# A minibinder on the helical face of a nucleotidyltransferase

The binder covers a mostly helical surface near the N-terminus of a nucleotidyltransferase from Candidatus Jorgensenbacteria, where small nonpolar side chains lie among charged and polar ones. Every structure and outcome here is computed, with each predicted complex judged at its interface.

Target sequence: MLCQAYLIRIKNHWRVLKEVMAVEPTPINKDSAIQRFELTYELAWKSTKAYLLREKDVIAPTPRDSFLEAFRARIIKDNPGWIKMGRDRNITSHTYDENIADKVYENIKGYIVLFEELKNAIEK

Starting binder, 93 residues: SEEEELLEEYAEEAIEDFEDILENSPKEVVAYYFEDFDVKELVSTYFKSKKVFKKFIKKLKKLAKKYGKYGKLIKKFIKKVIKAYKKYKKKKQ

All changes are in the binder. Each mutant is built on the running best, initially the starting design, and compared with it.

## The charged and aromatic contacts

Problem: What happens with glutamate in place of Asp20, leucine in place of Pro26 and serine in place of Glu41?

Solution: The calculation strongly disfavors this mutant and cannot place it reliably. In the starting design, Asp20 forms a salt bridge with target Arg36, loop residue Pro26 rests on target Val20, and Glu41 meets target Gln4, Ile8 and Lys11. Serine is probably too short for that role.

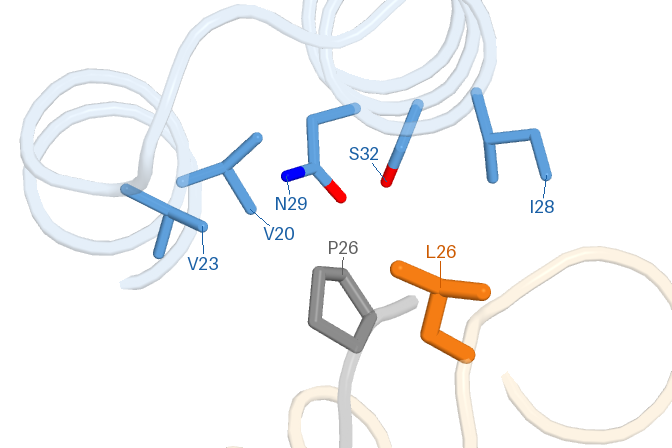
Leucine in place of Pro26 near target Val20 and Val23, with the old side chain gray, the new one orange and target residues blue. Throughout, dashed lines are the polar contacts of just the one model drawn; the text goes by what most predictions agree on, which may be fewer bonds.

Problem: How does alanine in place of Tyr32 fare, with tyrosine in place of Asp36 and alanine in place of Glu41?

Solution: It is disfavored. Ala32 hydrogen-bonds to target Arg15 through backbone but gives up the ring's packing against Arg15 and Glu19. Tyr36 leans on Arg15 without a salt bridge, and Ala41 retains only target Ile8. The lost charge pairs may matter.

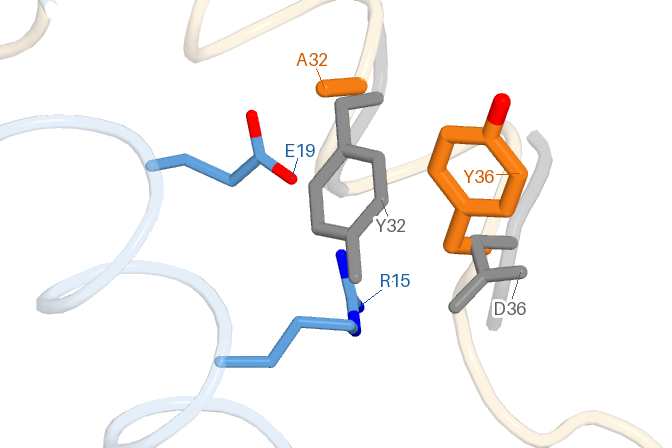
Alanine in place of Tyr32 and tyrosine in place of Asp36, with target Arg15 and Glu19.

Problem: What about phenylalanine in place of Tyr32, and aspartate in place of both Glu41 and Thr45?

Solution: The mutant is strongly disfavored, with no trustworthy binding arrangement. Phe32 keeps a ring, but Asp41 shortens the reach toward target Lys11, and Asp45 puts charge where threonine touched target Gln4 and nonpolar Ile8, plausibly a poor match.

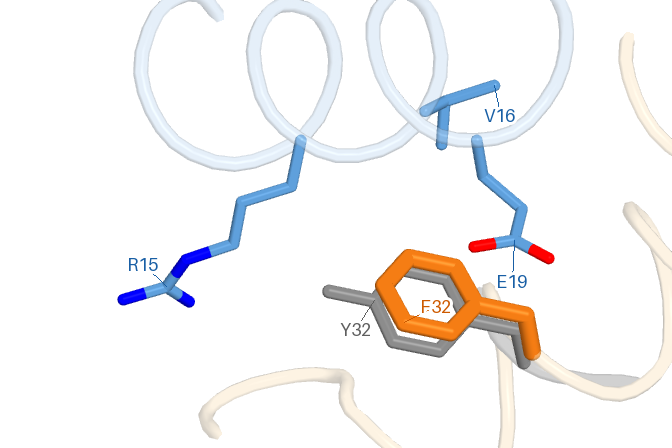
Phenylalanine in place of Tyr32, with target Arg15, Val16 and Glu19.

## Along the first and third helices

Problem: What follows from glutamine in place of Glu3, aspartate in place of Glu13 and serine in place of Asp17?

Solution: The calculation strongly disfavors them and leaves the binder's position uncertain. Glu3 lies against target Met1. Glu13 and Asp17 both pair with target Arg9, and Asp17 also hydrogen-bonds to target His13. Shortening one acid and removing the other could undo this network.

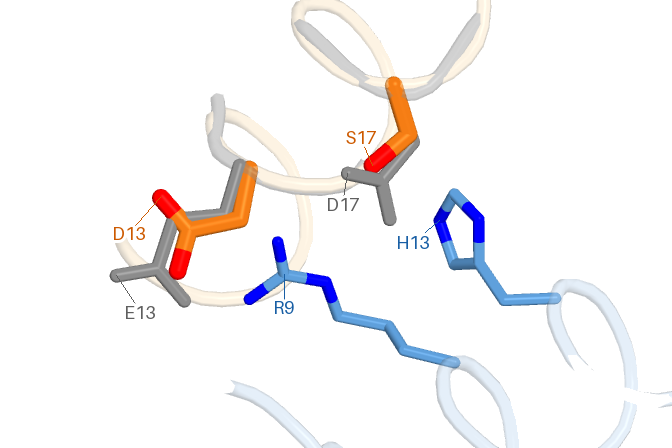
Serine in place of Asp17 and aspartate in place of Glu13, overlaid on the earlier design's pose near target Arg9 and His13.

Problem: And serine in place of Glu13, glutamate in place of Asp17 and glutamine in place of Glu41?

Solution: This mutant is also strongly disfavored and lacks a dependable pose. Charges facing target Arg9 and Lys11 disappear, and the longer Glu17 may not reproduce aspartate's fit between target Arg9 and His13.

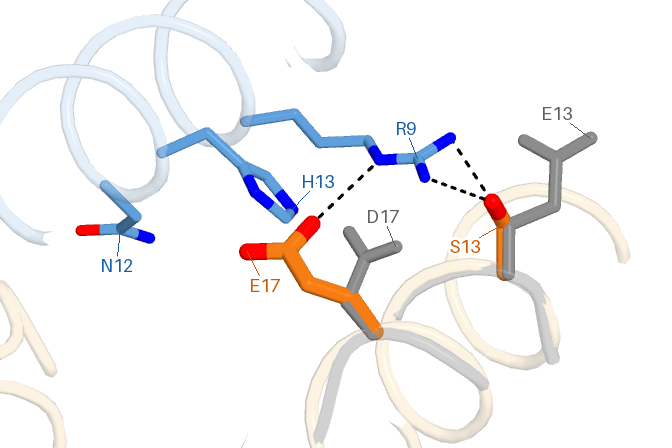
Glutamate in place of Asp17 and serine in place of Glu13, with target Arg9, Asn12 and His13.

Problem: What comes of leucine in place of Tyr10, proline in place of Glu28 and valine in place of Thr45?

Solution: The calculation favors this mutant, which becomes the running best. Leu10 preserves contact with target Leu2 and Ala5, while Pro28 loses steady contact with target Val23. Val45 swaps a hydroxyl for a methyl and adds target Ala5 to Gln4 and Ile8. Better nonpolar packing may contribute, though no change is tested alone.

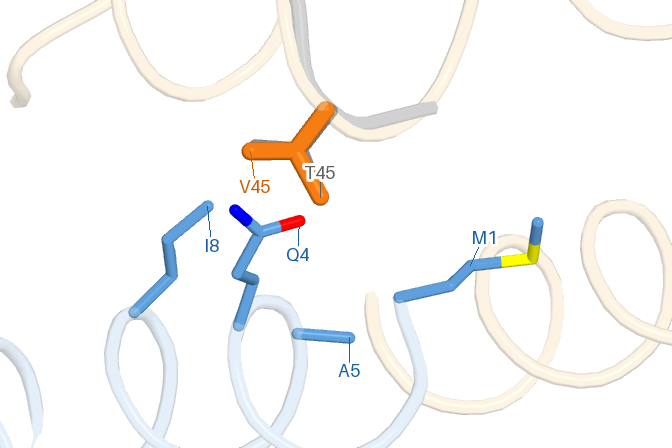
Valine in place of Thr45, with target Gln4, Ala5 and Ile8.

## The middle and edges of the interface

Problem: How do leucine in place of Ser25, phenylalanine in place of Tyr33 and glycine in place of Asp36 perform?

Solution: They are disfavored. Leu25 settles against target Arg36, but binder Ile21 loses that residue and target Val16. Phe33 still covers target Asn12 and Val16, without the backbone hydrogen bond to target Arg15. Gly36 forfeits the Arg15 salt bridge and may loosen the second helix.

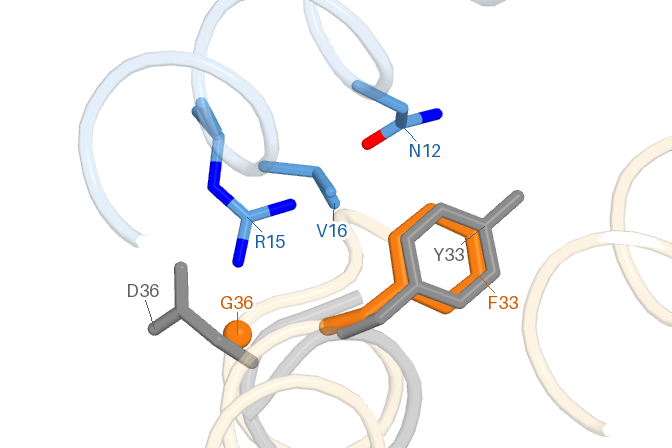
Phenylalanine in place of Tyr33 and glycine in place of Asp36, with target Asn12, Arg15 and Val16.

Problem: What is the effect of valine in place of Leu6, alanine in place of Leu10 and histidine in place of Asn24?

Solution: The calculation disfavors the combination. His24 adds a hydrogen bond to target Gln35, but Val6 loses target Met1, and Ala10 loses target Leu2 and only grazes Ala5. The thinner nonpolar cover may outweigh the new bond.

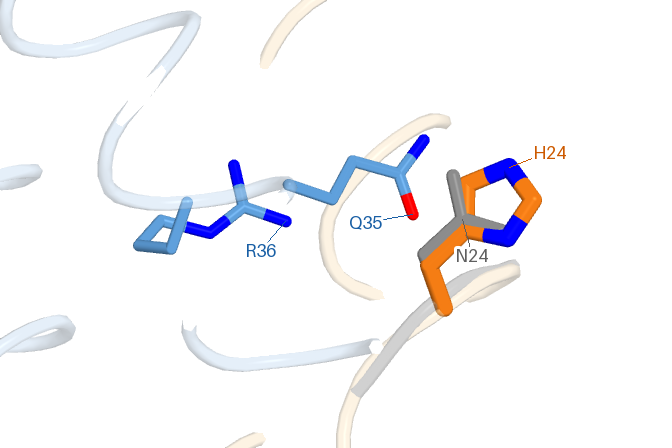
Histidine in place of Asn24, with target Gln35 and Arg36.

Problem: What happens with asparagine in place of Asp36, alanine in place of Glu41 and glutamate in place of Ser44?

Solution: This mutant is strongly disfavored. Salt bridges to target Arg15 and Lys11 vanish, and binder Pro26 slips off target Val20. The new acid offers no evident compensation, since Glu44, like serine, finds no steady partner.

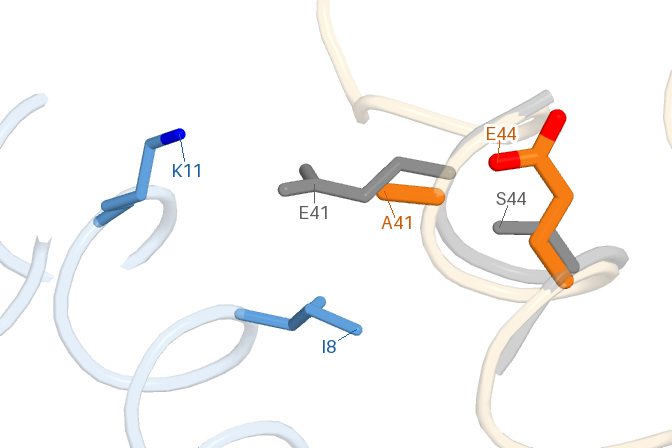
Alanine in place of Glu41 and glutamate in place of Ser44, with target Ile8 and Lys11.

Problem: What about glutamate in place of Leu6, alanine in place of Val29 and valine in place of Tyr32?

Solution: These changes are favored and carried into the running best. Glu6 keeps target Met1, Val32 keeps target Arg15 and Glu19, and Ala29 now only brushes target Glu19 and Val20. Binder Pro26 gains target Val23 and binder Phe37 gains target Ile8, although Asp36 loses its salt bridge. Smaller side chains may let the second helix seat better.

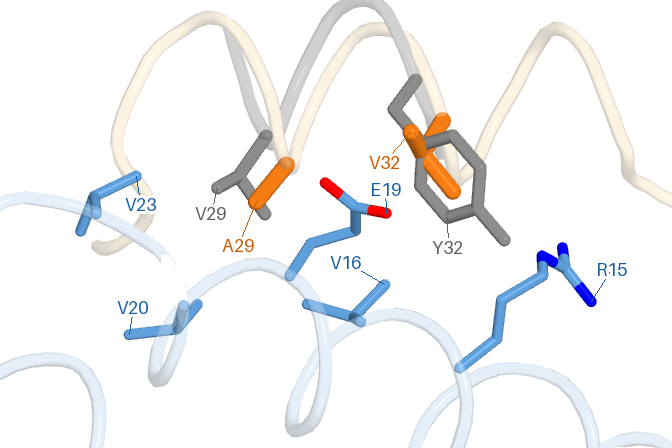
Alanine in place of Val29 and valine in place of Tyr32, with target Arg15, Glu19 and Val20.

## Facing the target's first helix

Problem: How does the binder fare with isoleucine in place of Leu10, proline in place of Asp17 and arginine in place of Tyr46?

Solution: It is strongly disfavored, and no reliable complex emerges. Proline removes the acid serving target Arg9 and His13 and may kink the binder's first helix. Leu10 and Tyr46 both touch target Ala5, a nonpolar spot that seems ill suited to arginine.

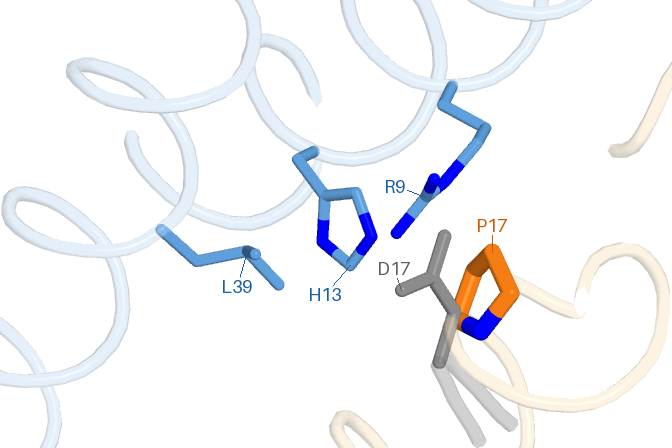
Proline in place of Asp17, overlaid on the earlier design's pose near target Arg9 and His13.

Problem: What results from serine in place of Glu3, isoleucine in place of Val32 and glutamine in place of Glu41?

Solution: The calculation strongly disfavors them. Ser3 and binder Leu7 lose target Met1, though binder Glu2 picks it up, and Ile32 keeps target Glu19 but loses Arg15. Gln41 avoids the like charge of target Glu123, yet reduces the salt bridge with target Lys11 to a hydrogen bond.

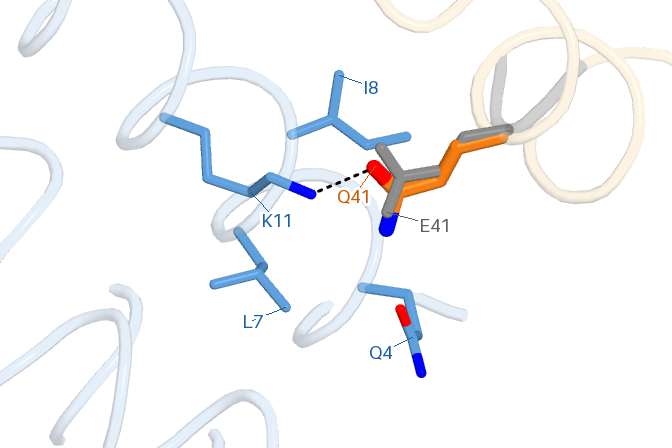
Glutamine in place of Glu41, with target Gln4, Ile8 and Lys11.

## The loops and neighboring helices

Problem: What about histidine in place of Pro26, asparagine in place of Asp36 and alanine in place of Glu41?

Solution: The mutant is strongly disfavored. His26 still meets target Val20 and Val23, and Asn36 adds a backbone hydrogen bond with target Arg15. However, Ala41 loses target Lys11, and binder Asn24 loses its backbone hydrogen bond with target Ser32, perhaps because the loop shifts without proline.

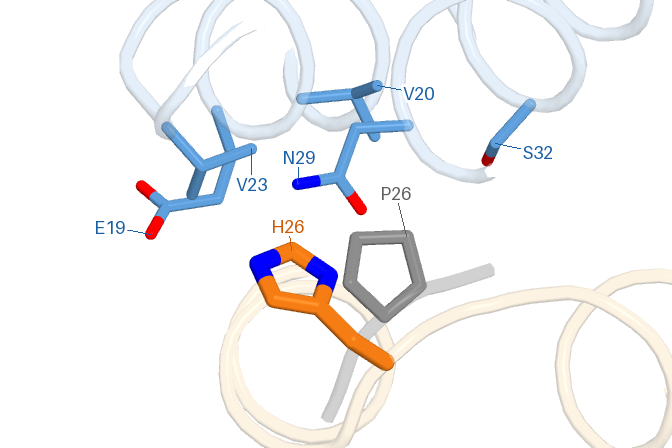
Histidine in place of Pro26, with target Val20, Val23 and Ser32.

Problem: How do aspartate in place of Ser25, leucine in place of Pro26 and methionine in place of Ala29 fare?

Solution: The calculation disfavors them. Asp25 drops serine's faint contacts, and Leu26 keeps target Val20 but loses Val23. Met29 reaches target Val16, Val20 and Arg36, while binder Ile21 loses Val16, suggesting that the added bulk displaces existing packing.

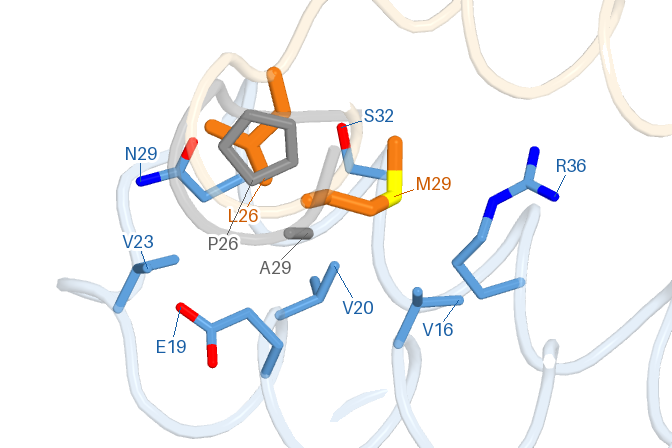
Methionine in place of Ala29 and leucine in place of Pro26, with target Val16, Val20, Val23 and Arg36.

Problem: What follows from lysine in place of Ile21, phenylalanine in place of Tyr33 and methionine in place of Asp36?

Solution: They are strongly disfavored, leaving the docking uncertain. Tyr33 and Asp36 both contact target Arg15 in the running best, and Ile21 nestles against target His13, Val16 and Arg36. Lysine there would probably bury a positive charge beside the arginine.

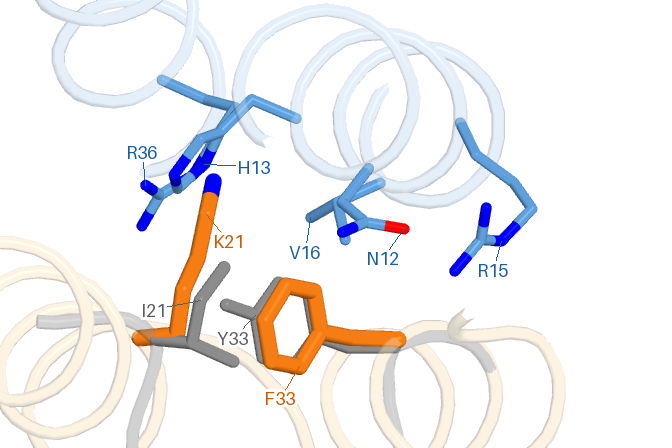
Lysine in place of Ile21 and phenylalanine in place of Tyr33, overlaid on the earlier design's pose near target His13, Val16 and Arg36.

Problem: And aspartate in place of Pro28, phenylalanine in place of Tyr33 and isoleucine in place of Phe37?

Solution: This mutant is strongly disfavored. Asp28 loses a light touch on target Val23, and Phe33 again lacks the backbone hydrogen bond with target Arg15. Ile37 loses target Ile8 and only skims Asn12, suggesting that the ring fills this space better.

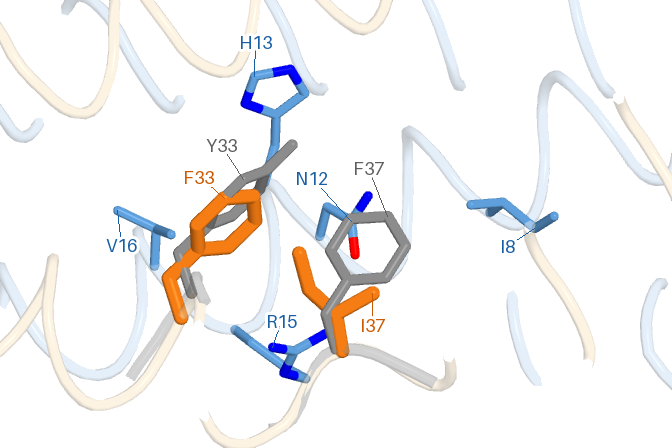
Phenylalanine in place of Tyr33 and isoleucine in place of Phe37, with target Ile8, Asn12 and Arg15.

Problem: What happens with proline in place of Lys27, phenylalanine in place of Tyr46 and proline in place of Gly68?

Solution: The calculation favors this mutant, making it the running best. Phe46 keeps target Ala5 and Ile8, and binder Leu10 gains target Tyr6. Positions 27 and 68 make no steady target contact before or after. The prolines may stiffen the binder, but the contacts alone do not explain the gain.

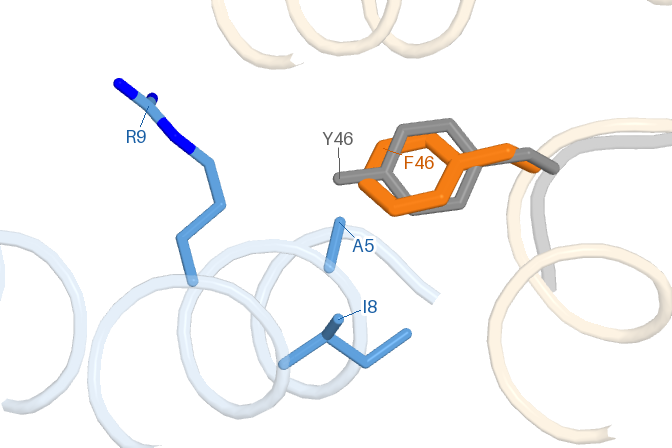
Phenylalanine in place of Tyr46, with target Ala5, Ile8 and Arg9.

## What the target wants

That last mutant is the overall best, strongly favored over the start and with a confidently predicted interface. It carries Glu6, Leu10, Pro27, Pro28, Ala29, Val32, Val45, Phe46 and Pro68.

Final binder: SEEEEELEELAEEAIEDFEDILENSPPPAVAVYFEDFDVKELVSVFFKSKKVFKKFIKKLKKLAKKYPKYGKLIKKFIKKVIKAYKKYKKKKQ

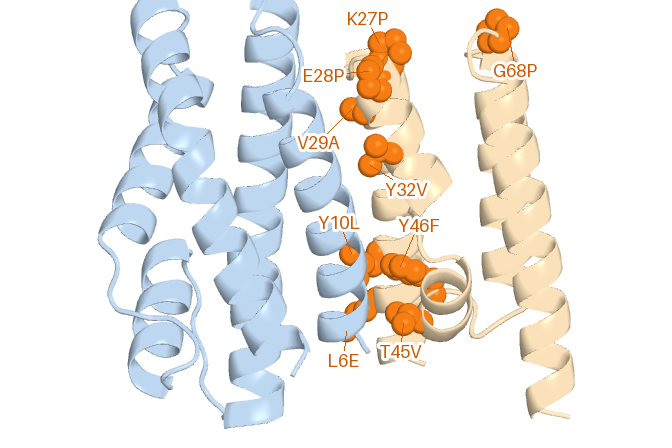
The final complex, with the target pale blue, the binder pale orange and side chains that differ from the start as orange spheres.

The predictions favor nonpolar cover of target Met1, Leu2, Ala5 and Ile8, supplied by binder Leu7, Leu10, Phe37, Val45 and Phe46. Further along, they favor Ile21 and Tyr33 against target Val16, Pro26 against target Val20 and Val23, and compact side chains at binder positions 29 and 32.

They also favor keeping acids opposite the target's basic residues: Glu13 and Asp17 at Arg9, Asp20 at Arg36, and Glu41 at Lys11. Every mutant replacing Asp17, Asp36 or Glu41 is disfavored, although the Asp36 salt bridge itself appears dispensable.

Because changes always come in groups, these preferences are inferences. The predictions argue against removing those acids, putting charge at binder positions 21, 45 or 46, shrinking Leu10 to alanine, and replacing Pro26 or Tyr33.